The target is the DUF982 domain-containing protein from the Rhizobium/Agrobacterium group; its residues are written without a prefix: MTDEKPWKRPLTIAIGSVKYVVKSARDAAWLLADKWPVLTGDAFVRALKACAAVMEGKRGGGHARQALIAAARDANLQIEG

The starting binder is an antibody Fv, with heavy-chain residues marked H: and light-chain residues L:, each chain numbered straight through from 1: VH: QVQLVQSGAEVKKPGSSVKVSCKASGGTSNLRSASWVRQAPGQGLEWMGWIIPVLGKTNYAQKFQGRVIITADESSNTAYMELNSLKSEDTAVYYCAKDSIRRDEETGDIQNQGLAIWGQGTMVTVSS VL: DIVLTQTPLSLPVSLGDQASISCRSSQSLLDSYGNNFLHWYLQKPGQSPKLLIYKGSNRDSGVPDRFSGSGSGTDFTLKISRVEAEDLGVYFCSQYDFFGPVTFGAGTKLELK

Backbone model:
């Protein structure tokens, strides 16, 4: 497993009244797996797959970041970053 | 807040199979990942595998590859572990467990807690 | 594969003693963010394992501050500053990060002399 570099621009995602700071594909995978409000749908599944691909060294960290942004938008979550 | 409740104890004969269930309830009750861990009497903890149902992805410990099948039913929030070709050495307590995260209140950072939530365990006895 | 080696396997103590348990990993558990994916559990007789320390040094909710975790990379230590009767049981270290396999140490039995 290739060690992933931190994202230059972290994302802040609001889920309910709580804001999470996401700094890597690893952070994103954990957030999607434990706290995400949507359990199905193409954007959610693609985001989790993107995180796995980055953590396996198959894609760059930006791939997971973009997929997470798309999943957050699909779930109508507020994002910053 | 999330609870994992497992099926009851079982007594099995050598050569048979067992299927243990693990249902998540409470909190964010949807079971997005699950691990299975067993413990023979007087022995340590032995990871068997995990599942991520939405990806159809499983990972099995080498020792159990070919004998263990981990599945999930997303509609019932239940994971299953099936162990085939049972031997007396498979006598153990079987646990399901799931990961969890915490949020750092000052920074908002995500803090993973590993396998933070465990079921009560299911005793499986294999005897003739 | 990652191997976790705990020492000692049995740790006899008197109540009030300081106790120290070591966990050594065959590979570094430290990532580029400074996270150590090493966790500590206590299993009391007849009970499921219970999380004590996550990511090397962070106490789980409700865990008394007499428990502390330290170390980084390959060498980790769990300390109990003053052993109480409720602390008796078997301590396991474990490595786990999402998408990866899970490994447990063999366990350290904390027991009365």
């Amino acid at each position: 497993m290739t060690d992933e570099k931190p994202w230059k621009r972290p994302l802040t995602i609001a889920i309910g009244s709580v804001k999470y700071v996401v700094k890597s594909a690893r952070d994103a995978a954990w957030l999607l797996a434990d706290k995400w409000p949507v359990l199905t749908g193409d954007a959610f599944v693609r985001a989790l797959k993107a995180c796995a691909a980055v953590m396996e060294g198959k894609r760059g960290g930006g791939h997971a970041r973009q997929a997470l942004i798309a999943a957050a938008r699909d779930a109508n979550l507020q994002i910053e970053g | 807040q999330v609870q994992l409740v497992q099926s009851g104890a079982e007594v099995k004969k050598p050569g048979s199979s067992v299927k243990v269930s693990c249902k998540a309830s409470g909190g964010t009750s949807n079971l997005r990942s699950a691990s299975w861990v067993r413990q023979a009497p007087g022995q340590g903890l032995e990871w068997m595998g995990w599942i991520i149902p939405v990806l159809g992805k499983t990972n099995y410990a080498q020792k159990f590859q070919g004998r263990v099948i981990i599945t999930a039913d997303e509609s019932s929030n239940t994971a299953y572990m099936e162990l085939n070709s049972l031997k007396s050495e498979d006598t153990a307590v079987y646990y399901c467990a799931k990961d969890s995260i915490r949020r750092d209140e000052e920074t908002g950072d995500i803090q993973n807690q590993g396998l933070a939530i465990w079921g009560q365990g299911t005793m499986v006895t294999v005897s003739s | 594969d990652i191997v976790l080696t705990q020492t000692p396997l049995s740790l006899p103590v008197s109540l009030g003693d300081q106790a120290s348990i070591s966990c050594r990993s065959s590979q570094s558990l430290l990532d580029s963010y400074g996270n150590n994916f090493l966790h500590w559990y206590l299993q009391k007789p007849g009970q499921s394992p219970k999380l004590l320390i996550y990511k090397g040094s962070n106490r789980d909710s409700g865990v008394p501050d007499r428990f502390s975790g330290s170390g980084s990379g390959t060498d980790f230590t769990l300390k109990i500053s003053r052993v109480e009767a409720e602390d008796l049981g078997v301590y396991f270290c474990s490595q786990y990060d999402f998408f990866g396999p899970v490994t447990f140490g063999a366990g350290t039995k904390l027991e009365l002399k």

Every structure and every outcome here is computed, a model's opinion of the interface and not a laboratory result.

## L:F98 to leucine

What happens when L:F98, in CDR-L3, becomes leucine (L:F98L)?

The modelled interaction stays about as strong, so the starting design remains the parent sequence. L:F98 lies against A29, W30 and A33. The leucine keeps W30, gives up the two alanines and reaches M55 instead, while nearby L:Y96 loses its own contact with W30. Both side chains are hydrophobic, which probably explains why this greasy patch accepts either.

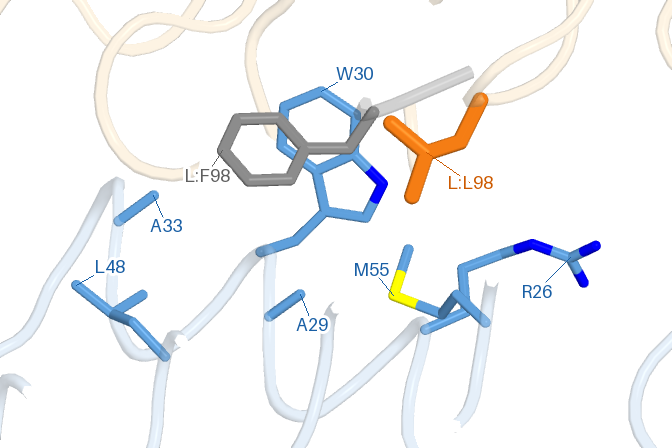
The L:F98L replacement beside R26, A29, W30, A33, L48 and M55, with the old side chain in gray, the new one in orange and the target in blue. These views use one predicted model apiece and draw its polar contacts as dashes; the text follows the consensus of the predictions, so the two can differ.

## L:D31 to tyrosine

Does it matter if the acidic L:D31, in CDR-L1, is exchanged for an aromatic residue, as in L:D31Y?

It does: this is a predicted gain, and the variant becomes the new parent sequence. L:D31 forms a salt bridge with R26 but also sits near D3, another negative charge. The tyrosine touches both residues without carrying a charge. Relief from the repulsion at D3 may outweigh the lost salt bridge.

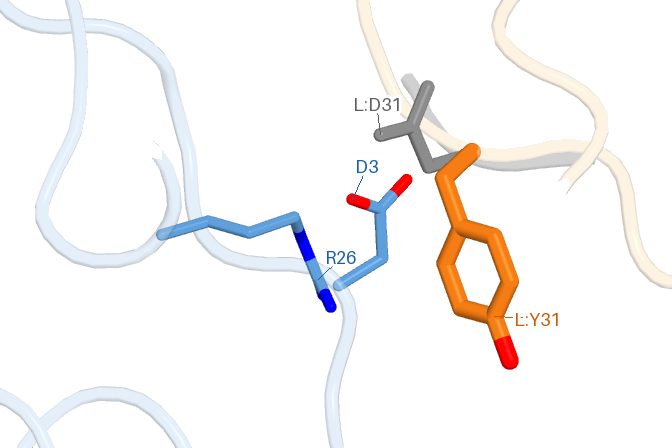
The L:D31Y replacement, drawn with D3 and R26.

## H:N112 to aspartate

H:N112 sits in CDR-H3, against W30. Can an acid take its place, as in H:N112D?

It can, with no predicted change either way, and the parent sequence is kept. The asparagine touches W30, and so does the aspartate; no other contact shifts. The two side chains are nearly the same size, which may be why the added charge makes no visible difference here.

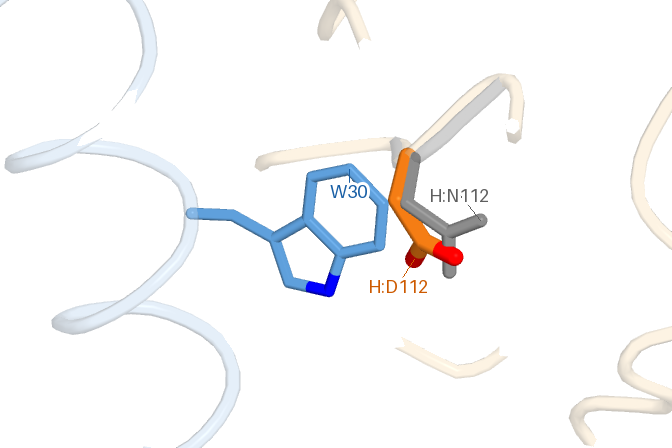
The H:N112D replacement next to W30.

## L:F98 to glutamate

Back at L:F98, what does a charged side chain do in place of the aromatic ring (L:F98E)?

The replacement is computed to be unfavorable, and the parent sequence stands. The phenylalanine touches A29, W30 and A33. The glutamate keeps W30 and gains a salt bridge with R26 and a hydrogen bond to W30, but it leaves both alanines. Around it, L:F37 loses R26, L:S32 loses its hydrogen bond to the backbone of E4, and H:L55 loses K49, while H:V54 picks up L48 and the backbone of L:D97 bonds to R26. A likely reason for the loss is that a charged group suits this mostly hydrophobic spot poorly, even with an arginine in reach.

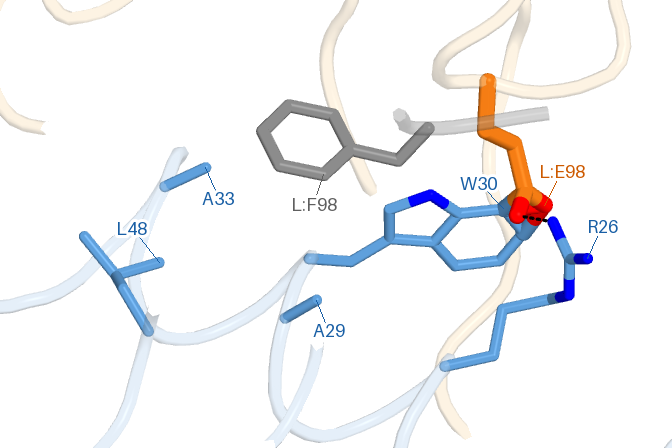
The L:F98E replacement, drawn with R26, A29, W30, A33 and L48.

## L:Y33 to phenylalanine

Does L:Y33, in CDR-L1, need its hydroxyl group, or will L:Y33F do as well?

The variant is predicted to perform about the same, so nothing is carried forward. In the parent sequence the tyrosine rests against P6 and K23, and the phenylalanine touches the same two residues. The ring seems to supply what matters, since the hydroxyl makes no hydrogen bond to the target in this model.

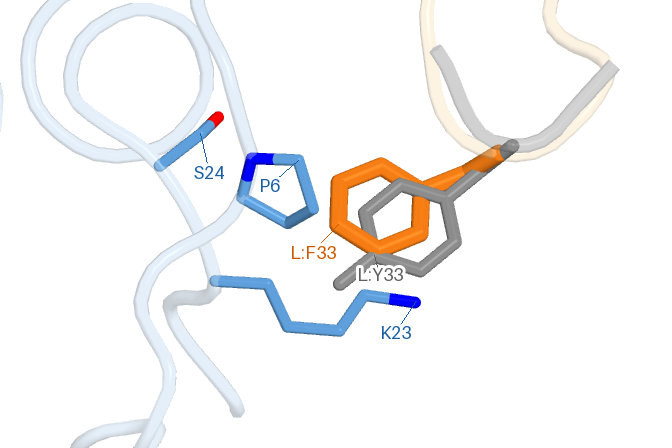
The L:Y33F replacement, with P6, K23 and S24 of the target.

## L:F99 to lysine

L:F99 is the next aromatic residue along CDR-L3. How does the interface respond to L:F99K?

The modelled interaction gets weaker, and the parent sequence is retained. The phenylalanine touches M1, A29, C51, A52 and M55. The lysine holds on to M55 alone and brings its positive charge close to that of R26. Elsewhere, L:F98 gains M55, and L:D97 trades its side-chain contact with R26 for a backbone hydrogen bond to it. Putting a charge into a hydrophobic pocket, near another charge of the same sign, is a plausible cause.

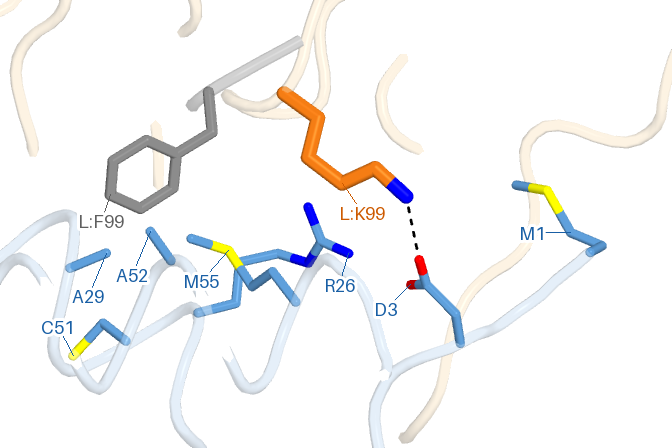
The L:F99K replacement, surrounded by M1, D3, R26, A29, C51, A52 and M55.

## L:Y31 to tryptophan

L:Y31 is now part of the parent sequence. Is a larger aromatic residue any different there (L:Y31W)?

No real difference is predicted, and the tyrosine stays. It touches D3 and R26; the tryptophan keeps D3, drops R26 and meets T2. Both are large, aromatic and uncharged, and the model seems to value them equally at this edge of the interface.

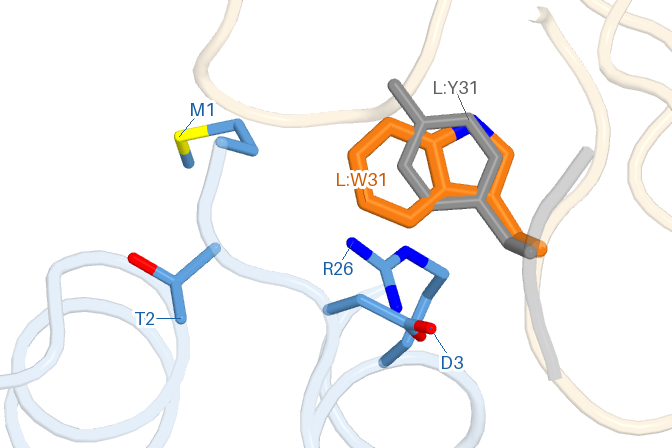
The L:Y31W replacement, shown with M1, T2, D3 and R26.

## H:I101 to leucine

H:I101, in CDR-H3, touches W30, L31, D34 and K35. What if its side chain is rearranged but not resized, as in H:I101L?

This is a predicted loss, so the isoleucine is kept. The leucine holds all four contacts, adds Y20, and its backbone still hydrogen-bonds to D34. The one recorded loss is next door, where H:S100 no longer hydrogen-bonds to D34. That may contribute, but the contacts do not fully explain the result.

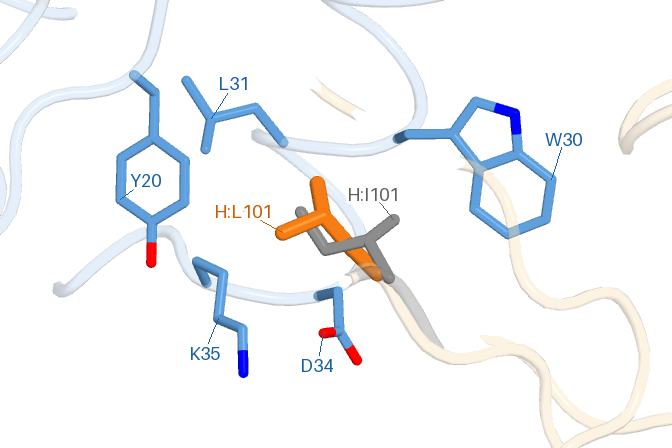
The H:I101L replacement among Y20, W30, L31, D34 and K35.

## H:R103 to serine

Can a small, neutral residue stand in for H:R103 in CDR-H3 (H:R103S)?

The replacement is computed to be favorable, and the variant becomes the parent sequence. The arginine touches V18 and Y20 and hydrogen-bonds to the backbone of K19. The serine keeps that hydrogen bond and Y20, giving up only V18. Other residues shift: H:I101 gains Y20, the backbone of L:D97 bonds to R26, H:R32 trades L39 for F44, and H:I110 loses L31. One possible reason is that serine preserves the bond without placing a positive charge beside K19.

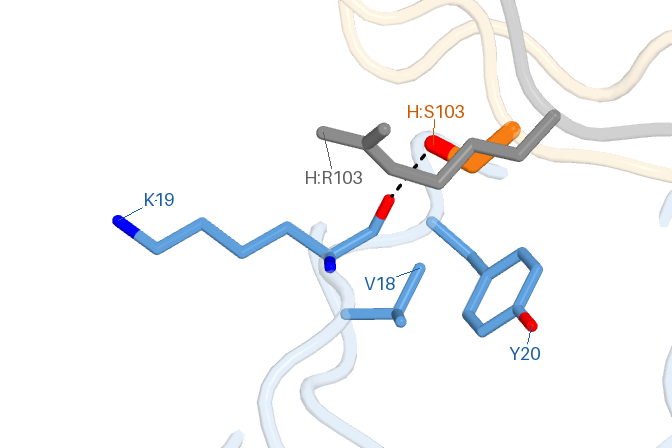
The H:R103S replacement, with V18, K19 and Y20.

## H:T28 to asparagine

H:T28 lies in CDR-H1 and has no lasting contact with the target. Does H:T28N give it one?

Hardly, and the predicted strength does not move, so the parent sequence is unchanged. The asparagine comes only marginally within reach of D34, and no other contact is altered. A polar residue exchanged for another polar residue at the rim would be expected to matter little.

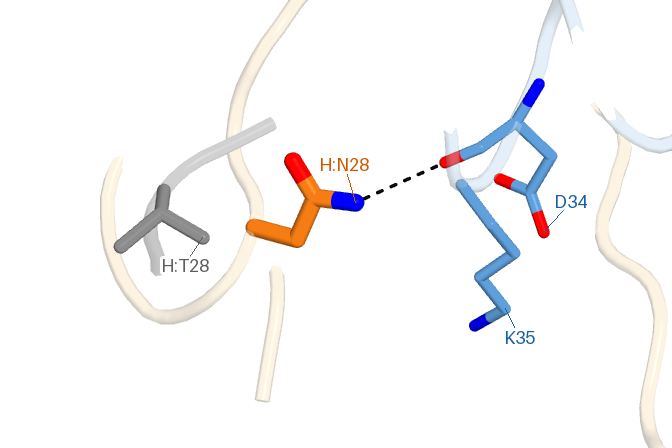
The H:T28N replacement, with D34 and K35 nearby.

## L:G100 to alanine

What does one added methyl group do at L:G100, in CDR-L3 (L:G100A)?

The model sees no meaningful change, and the glycine remains. Neither residue touches the target. The backbone hydrogen bond from L:D97 to R26 disappears, yet the overall prediction holds, which suggests that this particular bond is not critical.

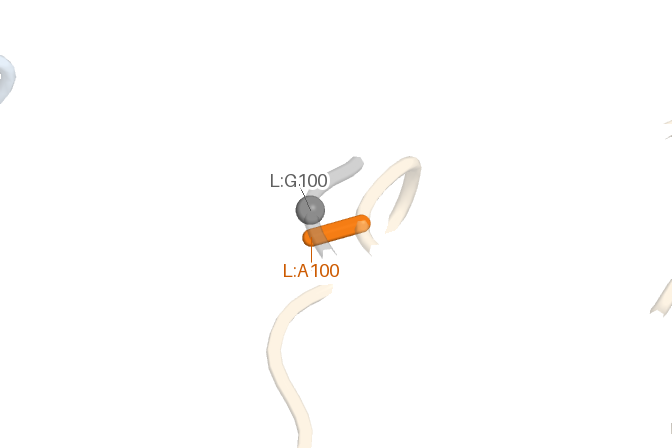
The L:G100A replacement, where no target residue is close enough to be drawn.

## H:I101 to valine

H:I101 now also touches Y20, along with W30, L31, D34 and K35. Is the shorter H:I101V sufficient?

The variant is predicted to be worse, and the isoleucine stays in the parent sequence. The valine reaches only W30 and D34, although its backbone hydrogen-bonds to both D34 and K35, and H:I110 gains L31. Lost reach is a reasonable explanation here, but it cannot cover the whole position: leucine, as large as isoleucine, is also computed to be unfavorable. The shape of the side chain may matter as well as its size.

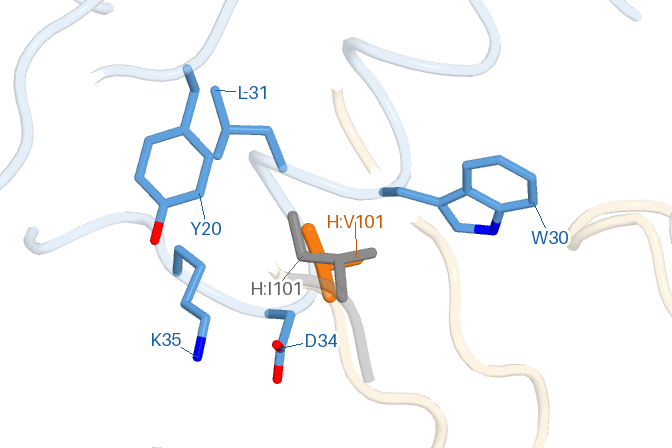
The H:I101V replacement, with Y20, W30, L31, D34 and K35.

## L:S32 to methionine

L:S32, in CDR-L1, rests against P6. Does a longer, greasier side chain help (L:S32M)?

The modelled interaction is essentially unchanged, so the serine is kept. The methionine touches E4, K5, P6 and S24, a broader footprint than before. Why these extra contacts bring no predicted benefit is not evident from the model.

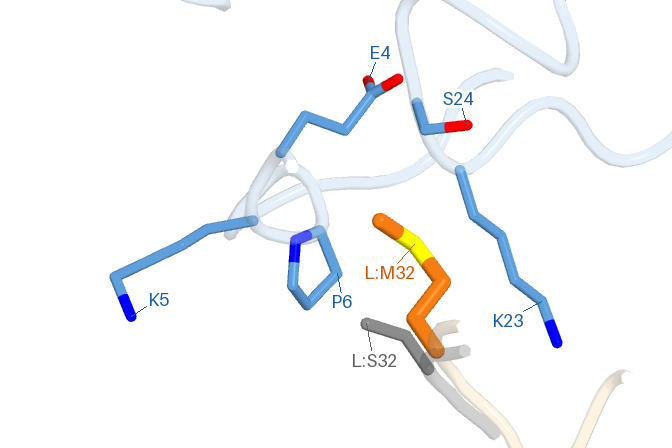
The L:S32M replacement, drawn with E4, K5, P6, K23 and S24.

## H:T107 to phenylalanine

H:T107 sits in CDR-H3 and only grazes V21. Is there room for a large ring, as in H:T107F?

A large predicted loss follows, and the parent sequence is kept. The phenylalanine lands against T12 and K19, and its neighbors rearrange: H:E106 and H:G108 form backbone hydrogen bonds with K19, H:S103 loses its bond to the K19 backbone, and H:I110 trades V22 for L31. The bulk of the ring probably disturbs how this stretch of the loop settles on the target.

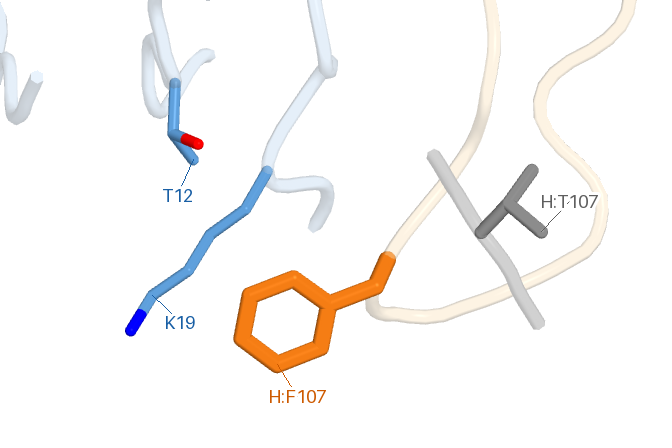
The H:T107F replacement near T12 and K19, with the old binder laid onto the new pose.

## L:F99 to isoleucine

Must L:F99 be aromatic, or is L:F99I enough?

Isoleucine is predicted to do about as well, leaving the parent sequence in place. The phenylalanine touches A29, C51, A52 and M55; the isoleucine keeps A52 and M55, drops the other two and meets E56, while L:F98 gains M55. Unlike lysine at this position, isoleucine is hydrophobic, which is probably what the pocket requires.

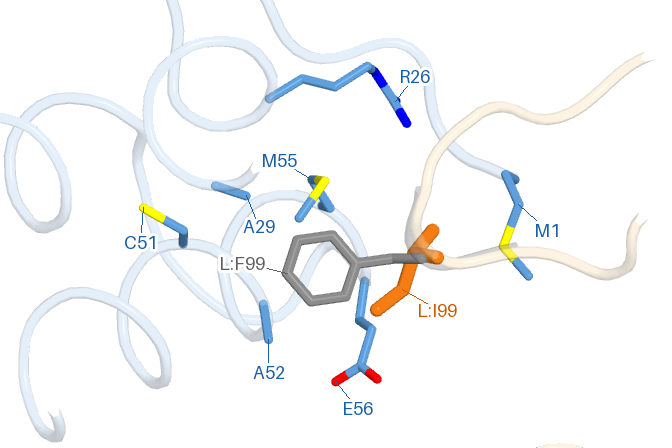
The L:F99I replacement, with M1, R26, A29, C51, A52, M55 and E56.

## H:D99 to phenylalanine

H:D99, in CDR-H3, lies against W30. What does an aromatic ring do there instead (H:D99F)?

It brings a predicted gain, and this variant becomes the parent sequence. Both residues touch W30, so the list of direct contacts is the same, but a hydrophobic ring is likely a better match for tryptophan than a charged acid. Nearby, H:I110 gains W30, and H:R32 gains L39 and a hydrogen bond to the backbone of D34 while losing F44. On the light chain, L:F98 loses A29 and L:D97 its backbone bond to R26.

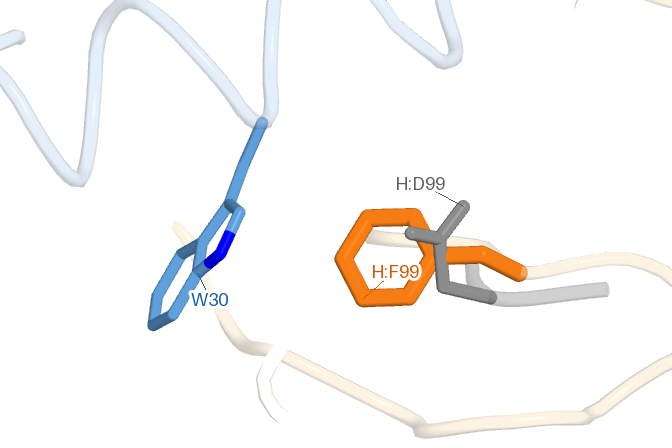
The H:D99F replacement against W30.

## H:I110 to glycine

H:I110, in CDR-H3, touches Y20, V22, D27 and W30. How much depends on its side chain, which H:I110G removes?

A great deal, it seems: the modelled interaction gets much weaker, and the isoleucine is kept. The glycine only skims Y20 and V21. H:F99 gains A33 and D34, and L:Y96 gains W30, but L:Y33 loses K23, L:F37 loses W30, and L:D97 loses its backbone bond to W30. Without a side chain, glycine cannot fill the hydrophobic space, which likely accounts for much of the loss.

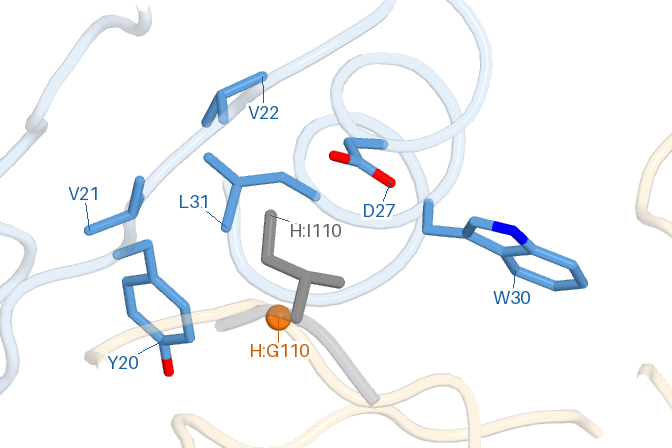
The H:I110G replacement, with Y20, V21, V22, D27, W30 and L31.

## The final design

Which sequence stands at the end?

The best design carries L:D31Y, H:R103S and H:D99F, and is predicted to be far better than the starting one: VH: QVQLVQSGAEVKKPGSSVKVSCKASGGTSNLRSASWVRQAPGQGLEWMGWIIPVLGKTNYAQKFQGRVIITADESSNTAYMELNSLKSEDTAVYYCAKFSIRSDEETGDIQNQGLAIWGQGTMVTVSS VL: DIVLTQTPLSLPVSLGDQASISCRSSQSLLYSYGNNFLHWYLQKPGQSPKLLIYKGSNRDSGVPDRFSGSGSGTDFTLKISRVEAEDLGVYFCSQYDFFGPVTFGAGTKLELK

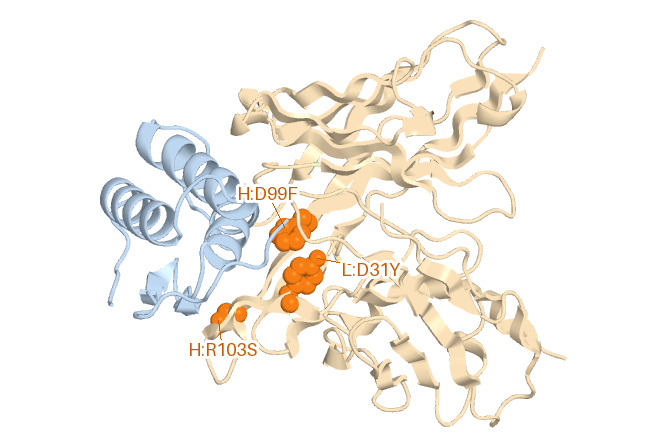
The whole final complex, target in pale blue and binder in pale orange, with the side chains that differ from the start as orange spheres.

## What this target wants

What do the predictions favor in a binder for this target?

They favor hydrophobic side chains around W30. H:I110 looks essential in character, since glycine there is costly, though no other side chain is tried. H:I101 is the most particular position: leucine and valine both lose. At H:99, phenylalanine is preferred to aspartate. On the light chain, L:98 and L:99 accept phenylalanine or another hydrophobic residue, but not the charged ones tried, glutamate and lysine respectively.

Near D3 and R26, an uncharged aromatic residue at L:31 is favored over aspartate, with tyrosine and tryptophan equivalent. Beside K19, serine at H:103 is preferred to arginine. H:T107 is best left small, given the heavy predicted cost of phenylalanine.

Some positions are forgiving: H:T28, H:N112, L:S32, L:Y33 and L:G100 each accept the one replacement tried. The final model also shows salt bridges from H:K98 to D34, H:D109 to K23 and L:D97 to R26. None of these three binder residues is varied, so keeping them is a sensible default, not a tested lesson.

What to avoid, on this evidence, is charge in the hydrophobic patch, bulk at H:107 and the loss of the side chain at H:110. A new contact is no guarantee either: glutamate at L:98 gains a salt bridge and is still predicted to lose.